Student: What surface does this minibinder cover on its target, a ketosteroid isomerase-related protein from Nitratireductor?

Target: MSQLETRSLVERFLTALNAADWDAATTLVAEDAAIDLPGEERVIGADKLHWYLGQTGRQYRFHVSDLEILVSESGVRAAAEFTLTRNYVDSSDLPEQIRGQSVALQGAIMFEVDDGKITRMTRYERPAE

Starting binder: SELRKVAKKLAEKFVEAFKTDKETAKKIARFLIFQAKAGNLSLVSITAKSIAKLDPKFVDVYNKYLGKPASSDVELAKELISFYEELLEELN

Tutor: It covers a hydrophobic patch around target L94, P95 and I98, the neighbouring Q59 and Y88, and the loop from P38 to E41. All structures and outcomes here are computed, not measured. Each design is compared with the parent sequence, the best so far, and edits always name binder residues.

Student: In helix 2, Q35 hydrogen-bonds to target Q59 and Y88, while K37 grazes target E40. Are Q35M and K37H bad news for binding?

Tutor: Yes, predicted binding suffers greatly. M35 rests against target Q59 and Y60, and the H37 backbone bonds to target Y52. Methionine cannot replace glutamine's hydrogen bonds, a plausible cost, though either edit could be responsible.

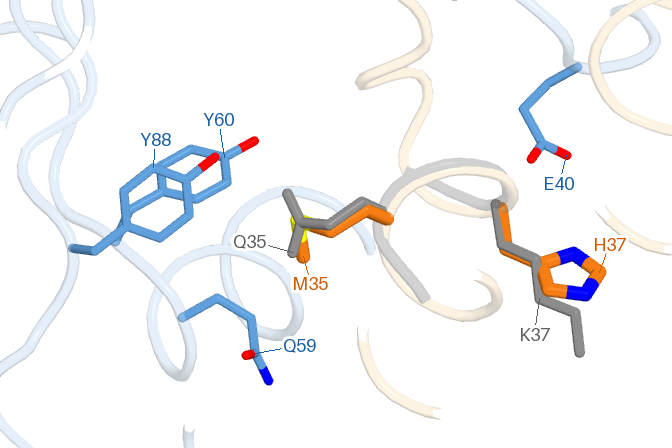
Q35M and K37H near target E40, Q59, Y60 and Y88, with old side chains gray, new ones orange and target residues blue. In every panel, a dashed line is a polar contact in that particular model; some don't hold up in repeat predictions, and the text doesn't count them.

Student: L43 in helix 3 brushes target Y88, and D73 in helix 5 brushes target P38 and G39. Are L43G and D73F likely to reinforce the interaction?

Tutor: No, likely badly undermined. No reliable complex emerges. Glycine may destabilize helix 3, or phenylalanine may crowd the target loop.

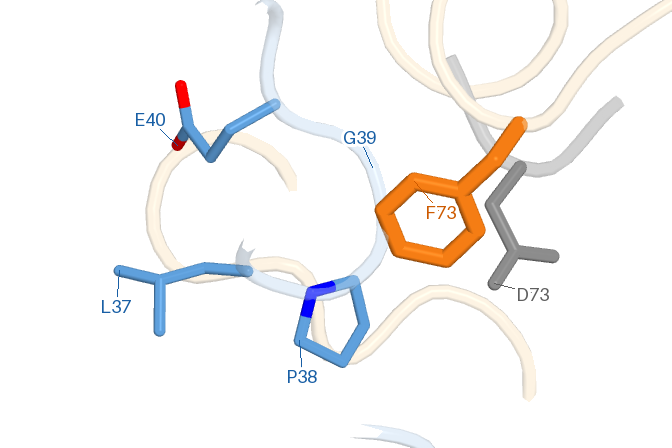
D73F beside target L37, P38, G39 and E40.

Student: S1 has no steady contact, but F31 in helix 2 lies against target Q59, Y88, L94, P95 and I98. Do S1T, F31L and K37H improve or worsen binding?

Tutor: They worsen it sharply in the prediction, leaving the binder's placement uncertain. Leucine may underfill the ring's space, but K37H appears in both this design and an earlier poor one.

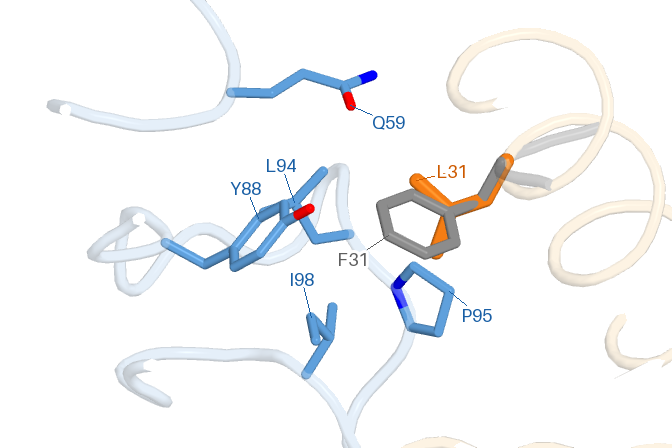
F31L among target Q59, Y88, L94, P95 and I98.

Student: I28 and F34 in helix 2 touch target P95 and Q59 respectively, and L41 in helix 3 touches target G39. How do I28F, F34L and L41W change binding?

Tutor: They severely erode predicted binding, with no trustworthy docking. All remain hydrophobic, so altered size and shape may be the problem.

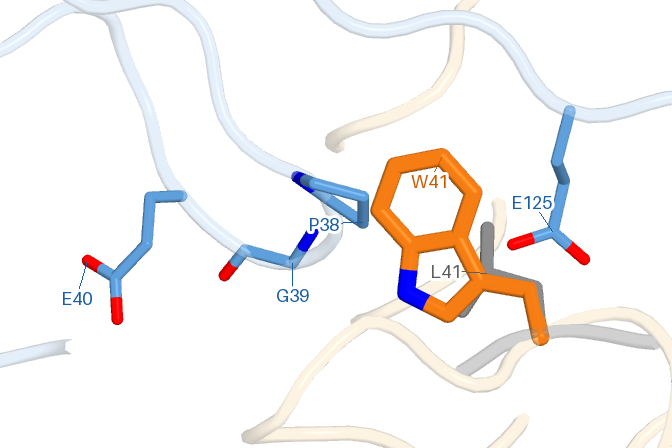
L41W near target P38, G39, E40 and E125.

Student: E2 in helix 1 skims target S102, and S42 in helix 3 contacts target P127. Are E2K and S42D bad news?

Tutor: No, good news: predicted binding rises, and this becomes the parent sequence. K2 hydrogen-bonds to target Q101, while D42 meets target L105, despite the like charge of target E125 nearby. Binder D73 also gains a bond to the backbone of target G39. The added hydrogen bonds may explain the gain, but neither edit is tested alone.

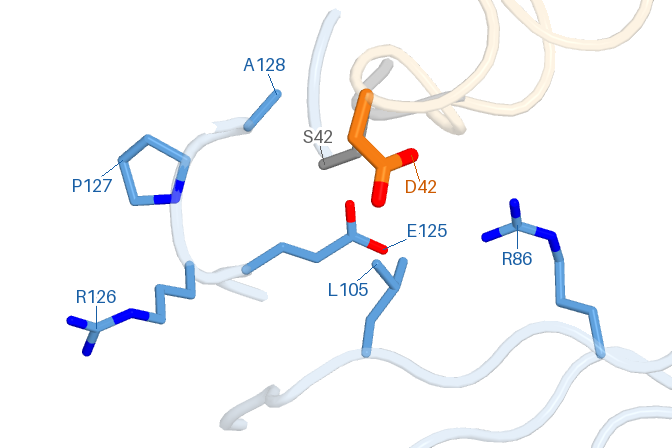
S42D with target R86, L105, E125, R126, P127 and A128.

Student: In helix 1, K9 leans on target Q97 and A17 has no steady contact. Are K9E and A17L likely to reinforce the interaction?

Tutor: No, likely heavily undermined. E9 still reaches target Q97 and L17 stays off the interface, yet binder D73 loses target G39. Charge reversal or added bulk might shift the binder; the local contacts don't settle it.

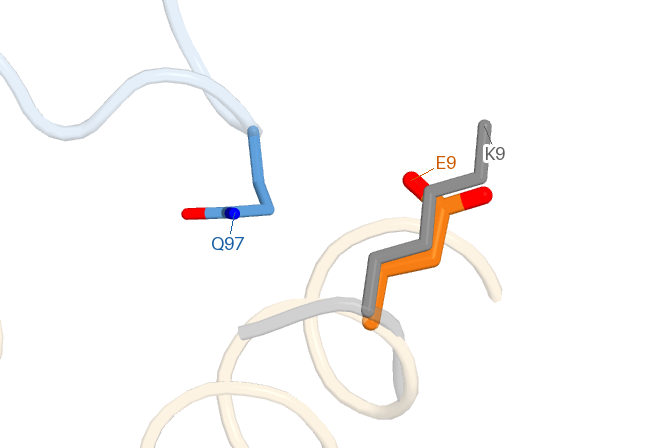
K9E beside target Q97.

Student: Take K9 at target Q97 again, and Q35 with its bonds to target Q59 and Y88. Do K9Y and Q35L improve or worsen binding?

Tutor: They are predicted to worsen it greatly, and no dependable arrangement appears. Leucine, like methionine, lacks the amide for those bonds, though tyrosine may contribute.

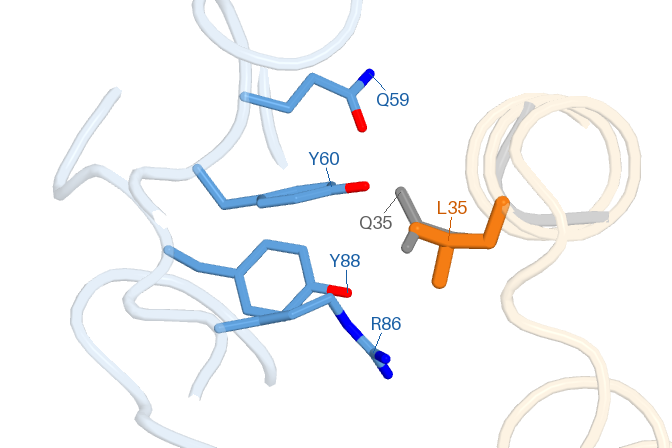
Q35L near target Q59, Y60, R86 and Y88.

Student: K13 in helix 1 also touches target Q97, and F31 fills the hydrophobic patch. What do K13R and F31L do to binding?

Tutor: They erode it drastically in the model, which cannot place the binder with confidence. Since K13R keeps its charge and K37H is absent, suspicion of F31L grows.

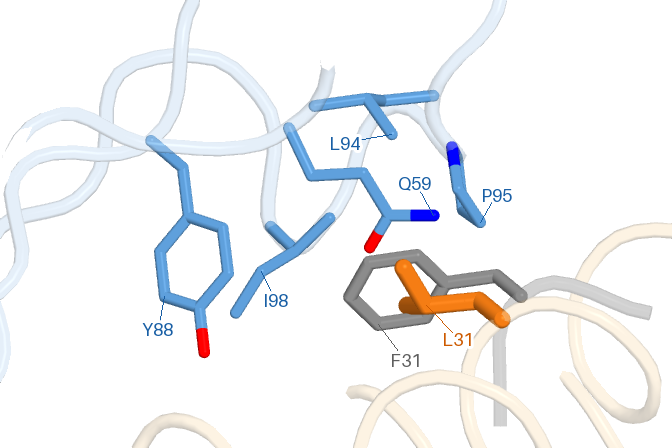
F31L against target Q59, Y88, L94, P95 and I98.

Student: Q35 bridges target Q59 and Y88, while K78 in helix 5 grazes target E41. Are Q35N and K78E bad news?

Tutor: Yes, predicted binding suffers badly, without a convincing complex. Asparagine keeps the amide but is a carbon shorter, so reach may matter. E78 could also repel target E41.

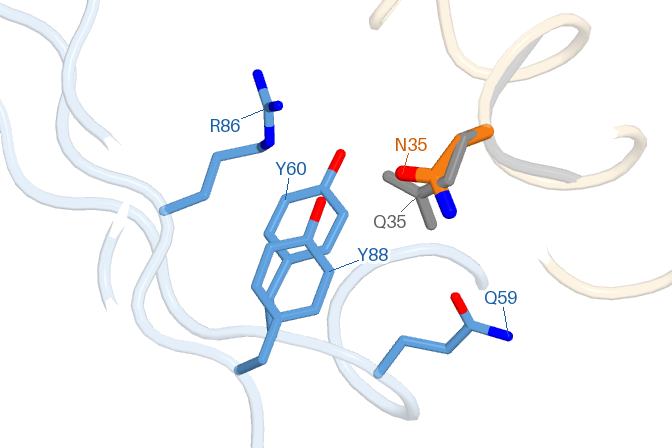
Q35N near target Q59, Y60, R86 and Y88.

Student: F34 now lies along target Q55, T56 and Q59, and the binder's loop residue G39 brushes target P38, R123 and E125. Are F34N and G39L likely to reinforce the interaction?

Tutor: No, likely strongly undermined. N34 keeps only a faint touch on target Q59. L39 meets target L37 and P38, but binder A77 loses its contact with target G39, and binder D73 its hydrogen bond. Lost aromatic surface and a crowded loop are both plausible causes.

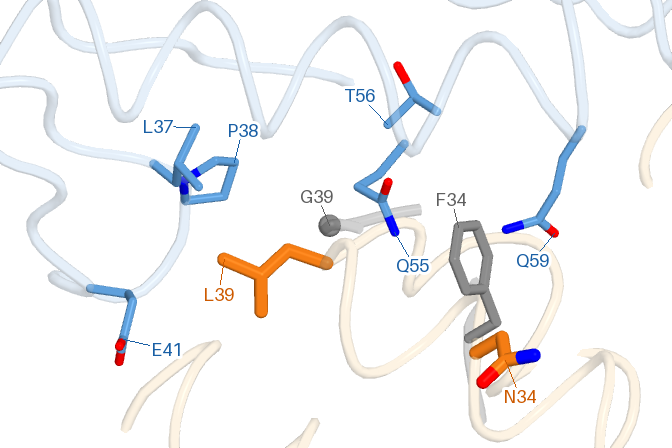
G39L and F34N with target L37, P38, E41, Q55, T56 and Q59.

Student: L41 now only skims target G39, whose backbone bonds to binder D73. Do L41H and D73L improve or worsen binding?

Tutor: They worsen it in the prediction. H41 makes only glancing contacts with target P38 and E125. L73 rests on target P38 but gives up the hydrogen bond, which may be part of the cost.

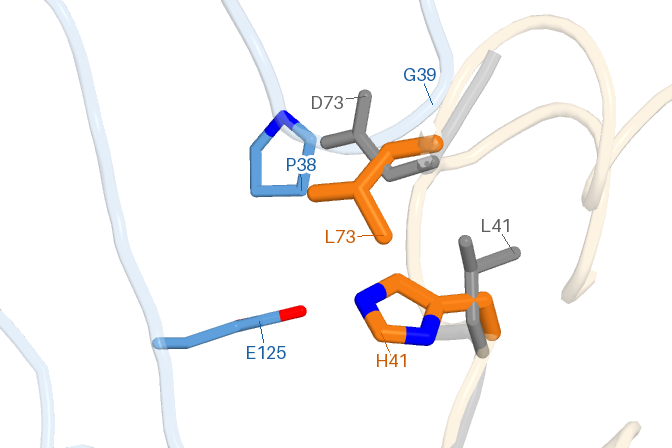
D73L and L41H near target P38, G39 and E125.

Student: L10 in helix 1 contacts target P95 and Q97, sharing that proline with binder F31. How do L10Y and F31I change binding?

Tutor: They greatly erode predicted binding, and the docking becomes unreliable. Tyrosine may be too large here, and branched isoleucine probably cannot imitate a flat ring.

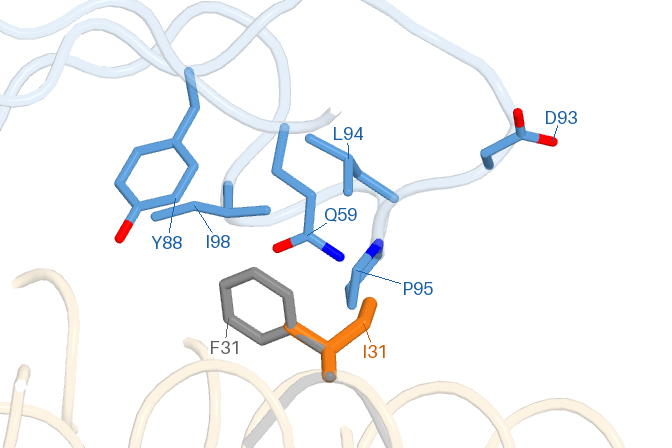
F31I among target Q59, Y88, D93, L94, P95 and I98.

Student: R4 in helix 1 grazes target E129. K27 in helix 2 bonds to the backbone of target S92 and touches P95, near the target's positive R99. Are R4Q and K27R bad news?

Tutor: No, the prediction is neutral news, so the parent sequence stays. R27 reproduces lysine's contacts, including the nearby like charge. Q4 bonds to the backbone of target E129 without evident benefit.

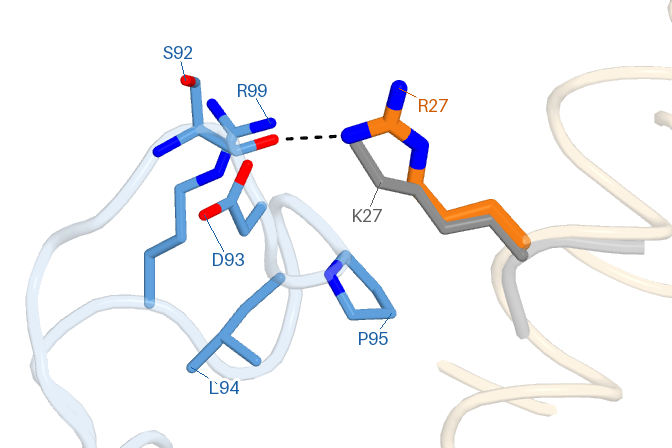
K27R with target S92, D93, L94, P95 and R99.

Student: L3 in helix 1 touches target V103, loop residue A38 bonds through its backbone to target Y52, and S82 in helix 5 has no steady contact. Are L3M, A38F and S82A likely to reinforce the interaction?

Tutor: Yes, likely reinforced, and all three enter the parent sequence. F38 keeps the backbone bond and spreads across target W51, Y52, Q55 and T56. M3 reaches target L105 as well as V103, while A82 stays clear. Extra buried hydrophobic surface probably helps, though the credit cannot be divided.

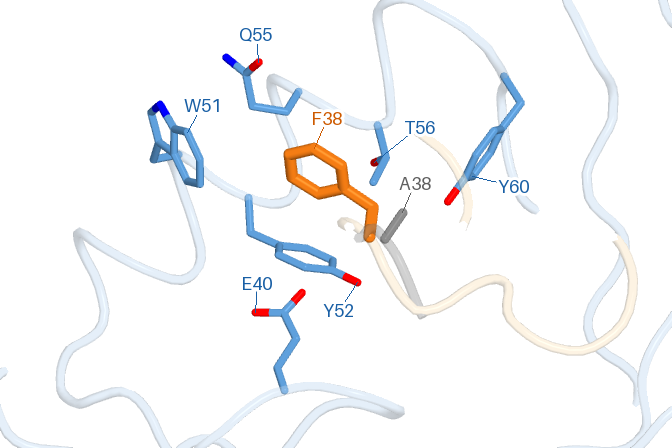
A38F beside target E40, W51, Y52, Q55, T56 and Y60.

Student: Neither S71 in a loop nor E86 in helix 5 steadily touches the target. Do S71T and E86S improve or worsen binding?

Tutor: Neither; the prediction looks neutral, and they are not kept. Both new residues also stay off the interface, which probably explains it.

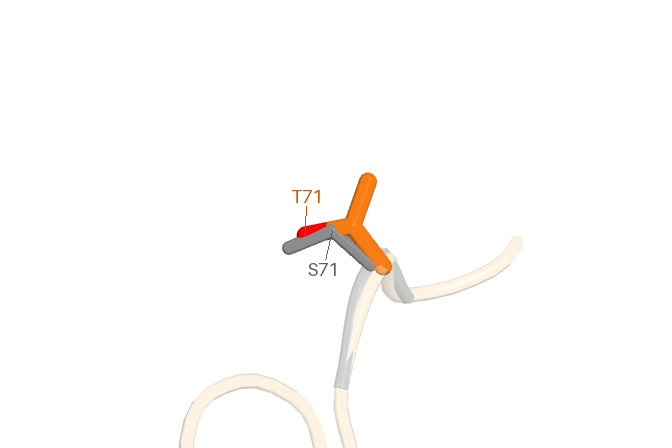
S71T, with no target residue close enough to draw.

Student: L10 touches target P95 and Q97, K37 grazes target E40, and F38 covers the target's W51 and Y52. What do L10R, K37Q and F38M do?

Tutor: They erode predicted binding severely, leaving no credible placement. Arginine puts charge by a hydrophobic patch and methionine removes a ring; either could hurt, as could K37Q.

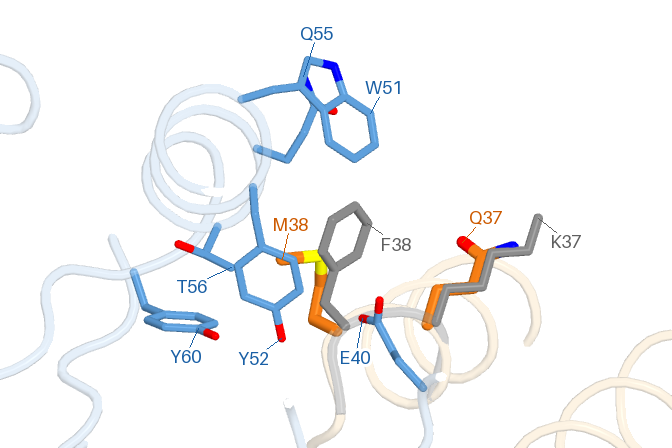
F38M and K37Q near target E40, W51, Y52, Q55, T56 and Y60.

Student: I28 rests on target P95, and D73 on target G39. Are I28T and D73G bad news?

Tutor: No, predicted binding is about the same, and the parent sequence stays. Both contacts fade to a light touch, so neither seems essential. The earlier losses with D73F and D73L may therefore reflect bulk or their companion edits more than the missing aspartate.

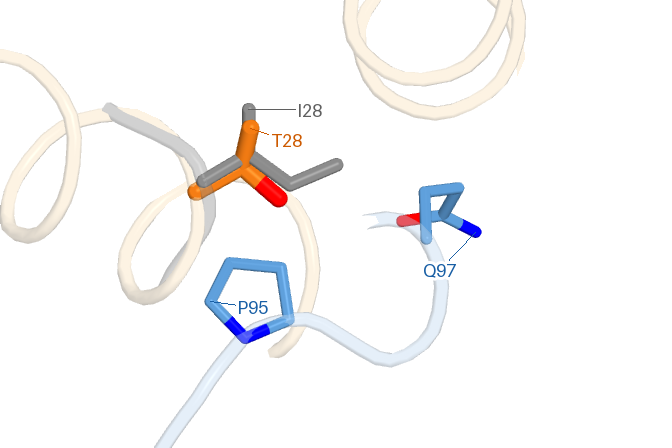
I28T near target P95 and Q97.

Student: K5 in helix 1 has no steady contact, while loop residue N40 hydrogen-bonds to target Y60 and R86. Are K5E and N40G likely to reinforce the interaction?

Tutor: Yes, likely reinforced, and both are kept. G40 loses those bonds and E5 makes no steady contact, but the binder's backbone takes over: F38 bonds to target Y60 instead of Y52, and binder G39 to target Y52. Glycine's flexibility may let the loop settle, although K5E could contribute.

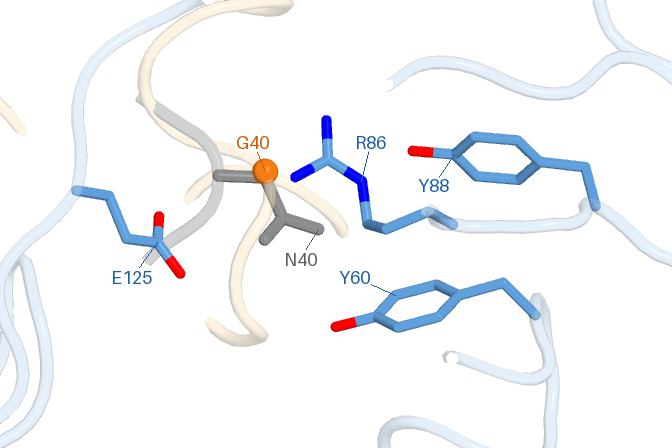
N40G with target Y60, R86, Y88 and E125.

Student: Which design is best overall?

Tutor: That last one, predicted to bind far better than the start. It carries E2K, L3M, K5E, A38F, N40G, S42D and S82A.

Final binder: SKMREVAKKLAEKFVEAFKTDKETAKKIARFLIFQAKFGGLDLVSITAKSIAKLDPKFVDVYNKYLGKPASSDVELAKELIAFYEELLEELN

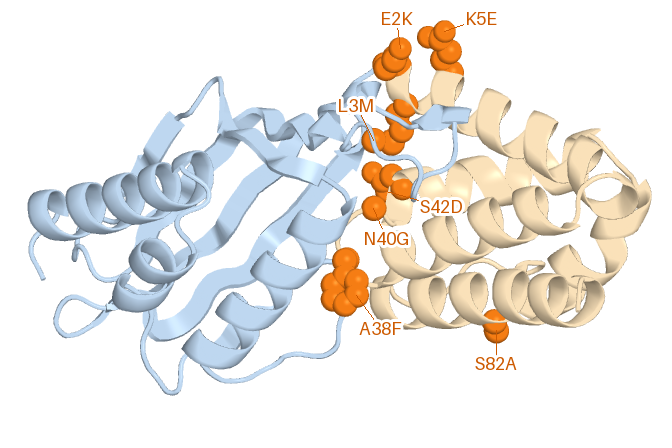
The final complex, target pale blue and binder pale orange, with side chains that differ from the start as orange spheres.

Student: So what does this target want from a binder?

Tutor: The predictions favor aromatic rings at three binder positions: F31 against target Y88, L94, P95 and I98, F34 along the target helix bearing Q55 and Q59, and F38 over target W51 and Y52. They favor glutamine at 35, long and polar enough to bridge target Q59 and Y88, and glycines at binder 39 and 40, where the loop bonds through its backbone.

Around that core, they favor aliphatic M3 at target V103 and L105, L10 at target P95, and lysines at binder 2 and 78 facing target Q101 and E41. Binder 27 accepts lysine or arginine, while 28 and 73 tolerate smaller residues.

Avoid replacing the rings, shortening Q35 or removing its amide, and adding bulk at binder 10, 39, 41 or 73. Because edits always come in groups, each of these preferences is an inference.